User: The target is a TetR family transcriptional regulator from Thermomonosporaceae, possibly just one domain of it.

Target sequence: MAATKPGGQTLRERKKERARQEIYDAALALLAERPYEQVSVDDICERAQVGRASFFRFYGTKAGLLTEFNRRLTDLARTAIDQHPSSTQSEEEDGRKDERPGAIEQLGILQRTLAAYWASAGPGPRALALAFITEGSITMLTDSPGAIHEDLFRLVADIIEHGQTTGELSTRLTPAFAAWLLVTTLAAATCTWLTGQTTTDLHHLTGAALETLLTGLSLAPSRPSS

Starting minibinder: SVDALLDLLEKLQKATSFGEPNKVIKDFLKNNPIEELIKLIKRFSDDYDDDSDAALELVEQLAEQGNEVQALAALVAFIVVNFDDDHHHRRRHH

Co-folded model of the target and the binder:
């Protein structure tokens, strides 16, 4: 590895990372106080004590905050899947099978991880999530097709596609359609919970959404016919 | 109508990106009020067991909140789960 740095480059990278995070934190703080549509880029920059150029460099547009939010949630889920105890080198079988949980288990880890995130989230992240749901492609954008949800959607679609390839999941639904169903229904369940429209615990509500999709991807019937 | 819902499902299955289903859904809702779709699906629920009641409750809550796109997405999930034409009609009554 290259041990020598020219000085200033690593420091500049740390300053950029700090500035990026400070802008994001400023946005969350303002969103704890006001709806997303009432928070301007100028408001965020003023609170973060940065110039507009820095905001645009890191996020592009105000909607870039929502894209970054989705990326962070996706990374959280991906990390949890990679670190799940049943996905480590277990004592049962060394090597191949214990390095990767199956698709159903991965989707379960994803659902529980996101639900736990929301259960512990403060008012800023909660406000950003509501903005994510109402501003994103689910409700408004026909000409910006899901860029805001793209990272989570791709992760879910890849999990489902792999499960279909291994025979764990039926091919009744295409991976893209199944992923859209899950991402959309998880987002909807979270929104219902965040707005106080239900007394049902968030884990239960998002678990029901996942079970609904898994039943549709099941190889075996879930109920008797009459 | 059931035919309209089946056509919707076919279009959604062809989507390859996250935004494409949302566009298809928005277009569908222009001509198919969410309230009529909920009534239709409740008839399907009466044909299935009570395990589906939680899913339909979510659809109704989303519709009451004005979240029509999300309500229809949840409704589509319910239909996909409960729409099993192979097991229900042909093979069992032959």
């Amino acid at each position: 590895m290259a041990a020598t740095k020219p000085g200033g480059q690593t420091l500049r990278e740390r300053k950029k990372e700090r500035a990026r995070q400070e802008i994001y934190d400023a946005a969350l703080a303002l969103l704890a106080e006001r709806p997303y549509e009432q928070v301007s880029v100028d408001d965020i920059c003023e609170r973060a004590q940065v110039g507009r150029a820095s905001f645009f460099r890191f996020y592009g547009t105000k909607a870039g905050l929502l894209t970054e939010f989705n990326r962070r949630l996706t990374d959280l889920a991906r990390t949890a899947i990679d670190q799940h105890p049943s996905s480590t080198q277990s004592e049962e079988e060394d090597g191949r099978k214990d390095e990767r949980p199956g698709a159903i288990e991965q989707l379960g880890i994803l659902q529980r991880t996101l639900a736990a995130y929301w259960a512990s989230a403060g008012p800023g992240p909660r406000a950003l999530a509501l903005a994510f749901i109402t501003e994103g492609s689910i409700t408004m954008l026909t000409d910006s097709p899901g860029a805001i949800h793209e990272d989570l959607f791709r992760l879910v679609a890849d999990i489902i596609e792999h499960g279909q390839t291994t025979g764990e999941l039926s091919t009744r639904l295409t991976p893209a359609f199944a992923a859209w169903l899950l991402v959309t229904t998880l987002a909807a369940a979270t929104c219902t919970w965040l707005t106080g429209q239900t007394t049902t615990d968030l884990h239960h509500l998002t678990g029901a959404a996942l079970e609904t999709l898994l039943t549709g991807l099941s190889l075996a019937p879930s109920r008797p016919s009459s | 109508s059931v035919d309209a819902l089946l056509d919707l499902l076919e279009k959604l299955q062809k989507a390859t990106s996250f935004g494409e289903p949302n566009k298809v859904i928005k277009d569908f809702l222009k001509n198919n009020p969410i309230e009529e779709l909920i009534k239709l699906i409740k008839r399907f629920s009466d044909d299935y067991d009570d395990d589906s009641d939680a899913a339909l409750e979510l659809v109704e809550q989303l519709a009451e909140q004005g979240n029509e796109v999300q309500a229809l997405a949840a409704l589509v999930a319910f239909i996909v789960v409960n729409f099993d034409d192979d097991h229900h009609h042909r093979r069992r009554h032959h």

How does this design sit on the target?

Reply: All structures and binding outcomes here are computed predictions, not laboratory measurements. The binder has 94 residues, so any residue numbered above that is the target's. Binder helix 5 lays A73, V76, V80 and V81 across a largely hydrophobic surface that includes W180, L181, L173 and T212. Helix 2 gathers around W180, and helix 4 reaches A188 and Q197. In helix 1, L12 meets F177, while Q13 hydrogen-bonds to the backbone of R172 and T174.

User: Does changing Q to L at position 13, N to G at 82 and H to A at 88 leave predicted affinity intact?

Reply: No, predicted affinity drops, and the variant cannot be placed reliably. Leucine's side chain cannot make the hydrogen bonds of Q13, a plausible cause, though glycine at 82 could also loosen helix 5. Neither N82 nor H88 has a lasting target contact to lose. The starting design remains the current lead.

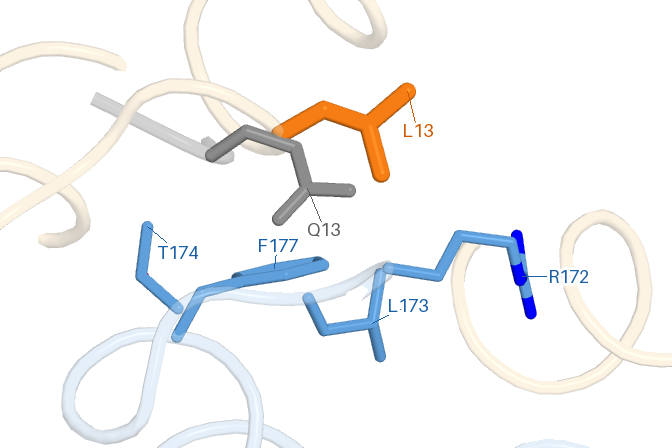
Q to L at position 13 near R172, T174 and F177, with the old side chain gray, the new one orange and target residues blue. Here and below, any dashes link polar atoms that lie close in one sampled model; the text counts only contacts that most of the models share.

User: If we swap in A to F at position 55, V to M at 76 and F to H at 78, does the binder hold on any differently?

Reply: Not really; predicted binding is about the same. F55, in helix 4, gains contact with T185 and A209, but M76 gives up valine's fit against F177 and only grazes L181. Position 78 brushes T212 either way. Gain and loss may cancel, and none of these changes is kept.

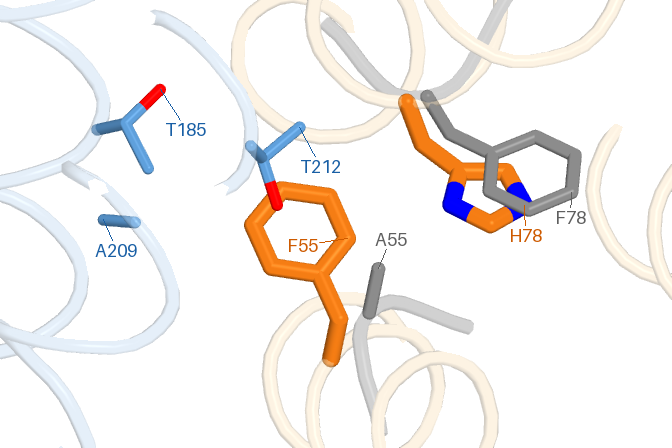
A to F at position 55 and F to H at 78, with target T185, A209 and T212.

User: Describe the effect of F to E at position 18 and G to L at 19.

Reply: Predicted affinity falls, with no dependable placement, so both are dropped. F18 nestles among H149, F153, W180 and V183, a mostly nonpolar patch that probably suits a charged glutamate poorly. Leucine also adds bulk where G19 skims P145.

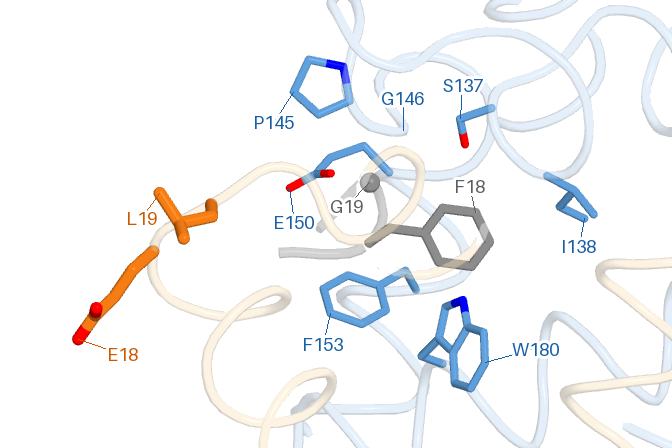
F to E at position 18 and G to L at 19, laid onto the earlier pose near target P145, F153 and W180.

User: Would L to N at position 62 and A to L at 77 strengthen the grip?

Reply: Yes, predicted binding strengthens greatly, and this becomes the current lead. Where A77 hardly reaches the target, leucine extends from helix 5 to L181, T185, T212 and L213, apparently filling a hydrophobic hollow. N62 keeps leucine's contact with A188 and adds hydrogen bonds to that residue's backbone and to T192. Binder E57 also bonds to T198. Either change could account for much of the gain.

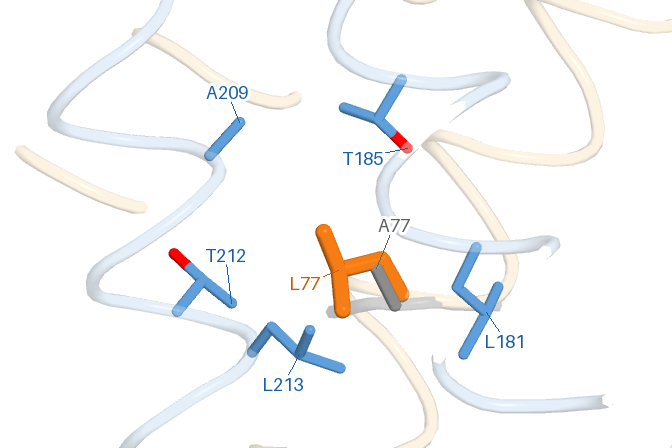
A to L at position 77 among target L181, T185, T212 and L213.

User: Does predicted affinity survive A to M at position 73, D to I at 84 and D to N at 85?

Reply: No, it drops, and the lead stands. A73 fits against W180 and T184, whereas methionine retains only T184. In the loop after helix 5, I84 forfeits aspartate's salt bridge with R172, and N85 makes only glancing contacts. Binder V80 also loses its backbone hydrogen bond to R172, so the damage may be shared.

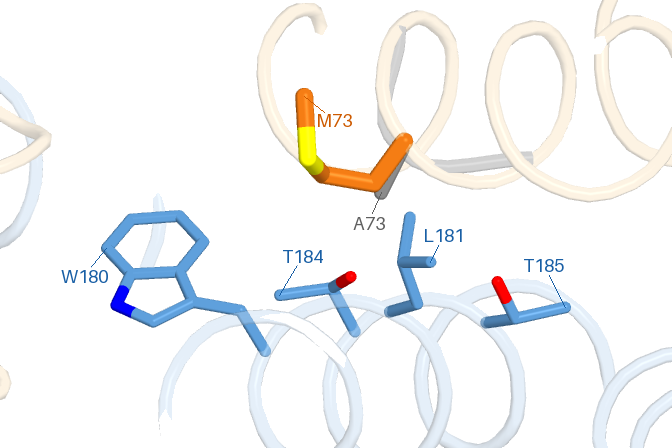
A to M at position 73 beside target W180 and T184.

User: With L to Q at position 12 and A to L at 55, does the binder hold on differently?

Reply: Yes, it is predicted to hold on better, and both changes join the lead. Q12 rests against F177 just as leucine does. L55 reaches A209 and T212, where alanine has no persistent contact, and neighboring D51 and L58 settle against A208 and L205. Closer packing of helix 4 is the likelier explanation.

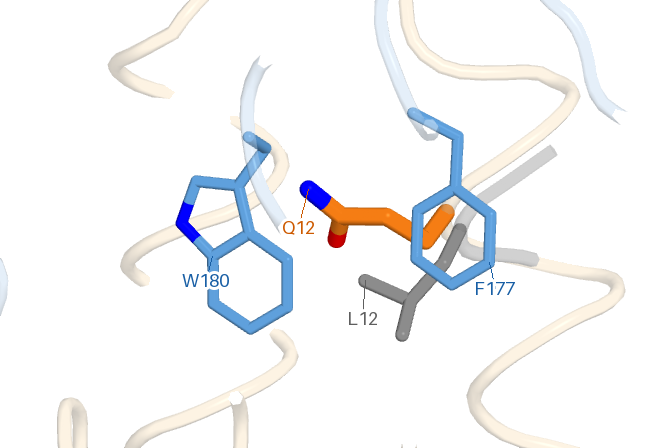
L to Q at position 12 beside target F177 and W180.

User: What happens to predicted affinity with Q to N at position 13, F to I at 18 and P to A at 21?

Reply: It rises, and all three are carried forward. In the lead entering this step, Q13 only brushes the R172 to T174 loop. The shorter asparagine restores the hydrogen bonds to that backbone and lies against L173 and T174. I18 keeps the F153 contact and adds E150. Position 21 stays clear of the target, though alanine may steady helix 2.

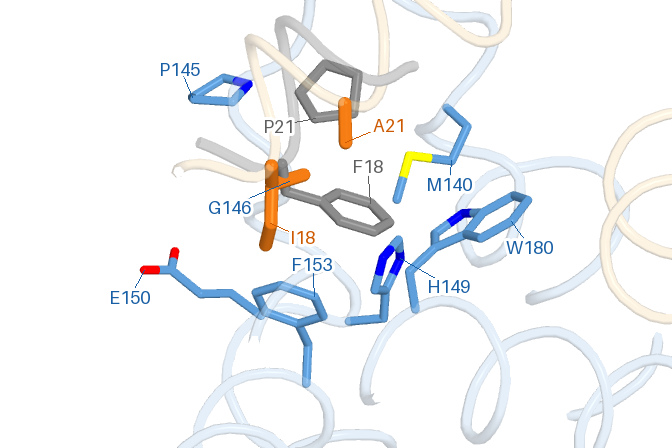
F to I at position 18 and P to A at 21, with target E150, F153 and W180.

User: Would N to I at position 22 and Q to L at 65 tighten the grip?

Reply: No, the predicted grip weakens, and neither is kept. N22 hydrogen-bonds to the M140 backbone and Q65 to T195, bonds that these nonpolar replacements cannot make. I22 loses touch, and L65 leans on Q197 instead. The binder shifts and N13 loses its hydrogen bonds too, suggesting that these polar contacts help position it.

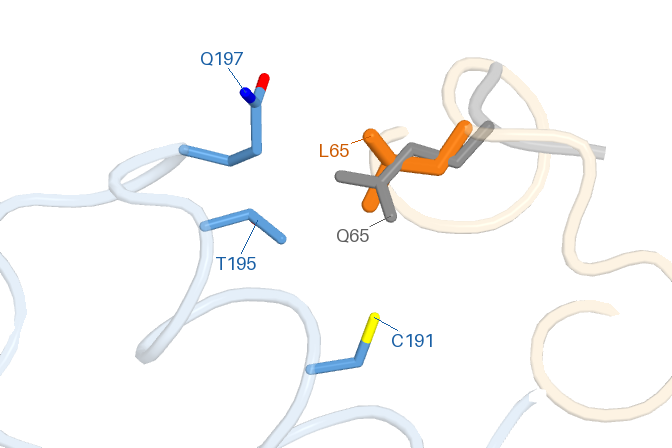
Q to L at position 65 near target T195 and Q197.

User: Do D to G at position 47, L to F at 77 and D to E at 84 preserve predicted affinity?

Reply: No, it drops sharply, so the lead stays. F77 occupies much the same site as leucine, trading A209 for L182, but the Q65 bond to T195 and the V80 bond to R172 disappear. The ring may be too bulky to let the helices seat properly. Loop position 47 stays away from the target and E84 merely grazes R172, though their effects cannot be separated out.

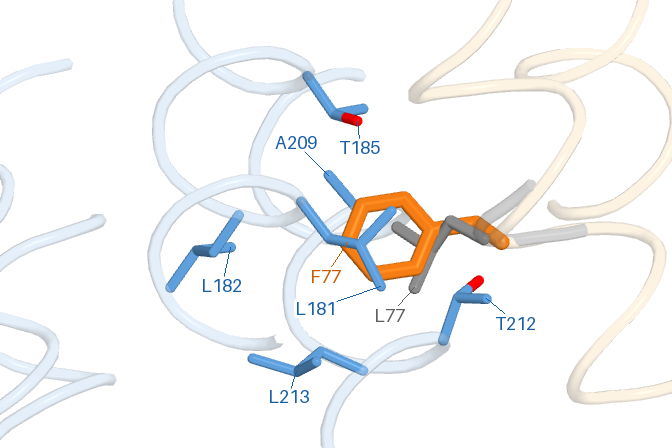
L to F at position 77 among target L181, L182, T185 and L213.

User: If we swap in N to Y at position 62 and Q to Y at 70, does the hold change?

Reply: Yes, the predicted hold is much weaker, and both are discarded. The local contacts do not explain this: Y62 keeps asparagine's bonds to A188 and T192, while Y70 retains T184 and A188 and adds I133 and S137. Elsewhere, E57 loses its hydrogen bonds to T198 and T200, so the large rings may disturb how helix 4 sits.

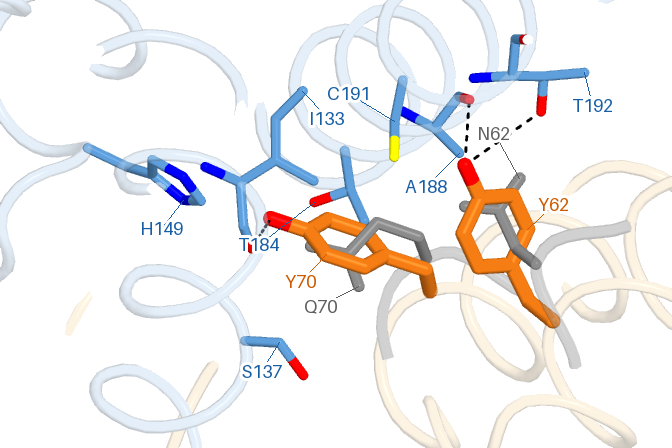
N to Y at position 62 and Q to Y at 70, with target I133, T184, A188 and T192.

User: Describe the result of E to P at position 57 and D to E at 84.

Reply: Predicted affinity falls, leaving the lead unchanged. Proline removes the E57 hydrogen bonds to T198 and T200 and probably distorts helix 4, since D51 and L58 also lose contacts. E84 forms a salt bridge with R172 that aspartate lacks in the current lead, but that does not rescue the pair.

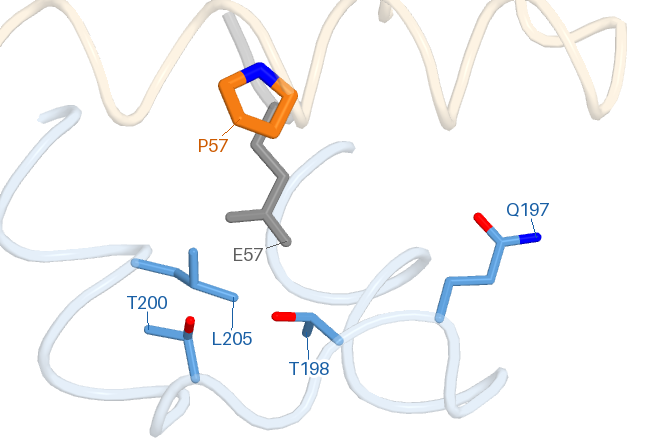
E to P at position 57 near target T198 and T200.

User: Would A to S at position 21 and A to G at 54 strengthen binding?

Reply: No, predicted binding weakens, and neither is adopted. S21 gains only a faint touch on W180. A54 lightly meets H204, L205 and A208, while glycine brushes just L205, and the D51 contact with A208 and the E57 bond to T200 go. Glycine may leave a gap and make helix 4 more flexible.

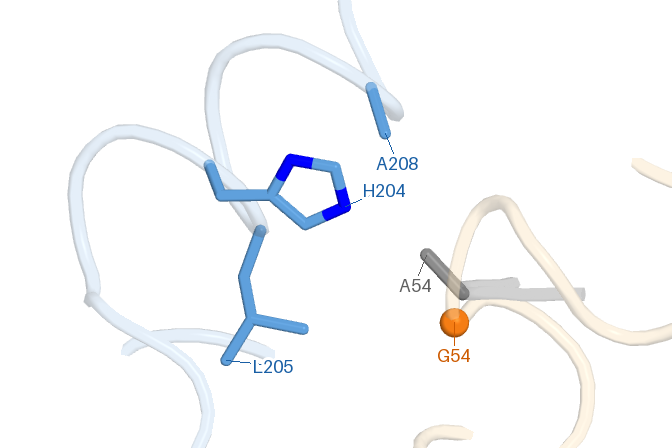
A to G at position 54 facing target H204, L205 and A208.

User: Is predicted affinity intact after N to Y at position 13, N to W at 22 and A to I at 73?

Reply: No, it drops steeply, no reliable binding position emerges, and the lead stands. Both asparagines hydrogen-bond to target loop backbones, and A73 sits close against W180 and T184. All three replacements are larger, so crowding and lost bonds are plausible, but no single culprit can be named.

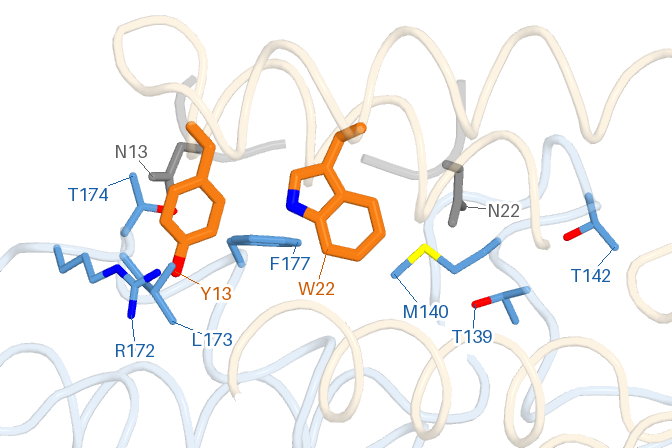
N to Y at position 13 and N to W at 22, laid onto the earlier pose near target M140, R172 and T174.

User: Does the binder hold on differently with Q to F at position 12 and N to L at 13?

Reply: Yes, it is predicted to hold less well, so both are dropped. F12 adds W180 to its F177 contact. L13 turns to F177, abandoning the hydrogen bonds to R172 and T174, and V80 loses its bond to R172 as well. Extra hydrophobic contact seems a poor exchange for anchoring that loop.

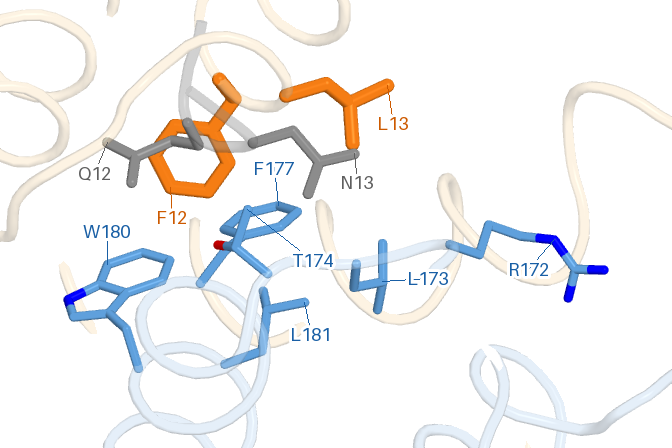
Q to F at position 12 and N to L at 13, with target R172, T174, F177 and W180.

User: How does predicted affinity respond to L to I at position 9, A to T at 54 and V to A at 81?

Reply: It rises, making this the current lead. T54 turns alanine's light touches into firm contact with L205 and A208 and a hydrogen bond to H204, the likeliest source of the gain. I9 still meets F177, and A81 still meets T212 and T215. The smaller alanine may help V80 settle against L173 and G216.

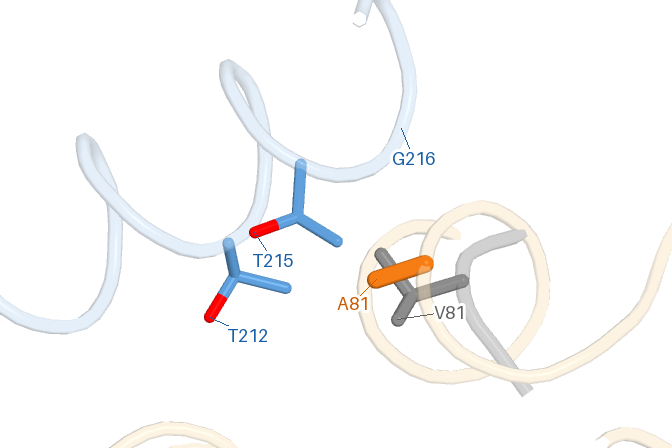
V to A at position 81 beside target T212, T215 and G216.

User: Which design is best overall, and what does this target want?

Reply: That last lead is best, with a confidently modelled interface and far better predicted binding than the start.

Final sequence: SVDALLDLIEKQNKATSIGEANKVIKDFLKNNPIEELIKLIKRFSDDYDDDSDTLLELVEQNAEQGNEVQALAALVLFIVANFDDDHHHRRRHH

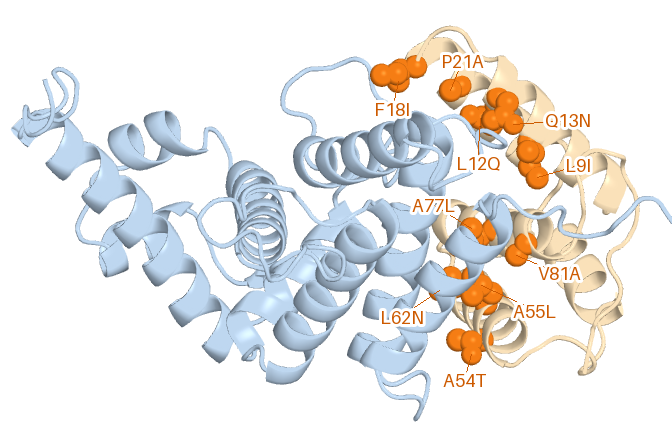
The final complex, with the target pale blue, the binder pale orange and side chains that differ from the start as orange spheres.

Because the changes come in groups, preferences at single positions are inferences. The predictions favor a hydrophobic center of moderate size: leucine at 77 between L181 and L213, leucine at 55 against T212, and small alanines at 73 and 81. On its flank, I9 covers F177, I25 covers W180, and position 18 appears to suit a nonpolar side chain.

Around that center, they favor hydrogen-bonding side chains: N13 and N22 for target loop backbones, N62 for A188 and T192, T54 for H204, E57 for T198 and Q65 for T195. They disfavor designs that make positions 13, 22 or 65 hydrophobic, enlarge 73, put aromatic rings at 77 or at 62 and 70 together, or interrupt helix 4 with proline or glycine.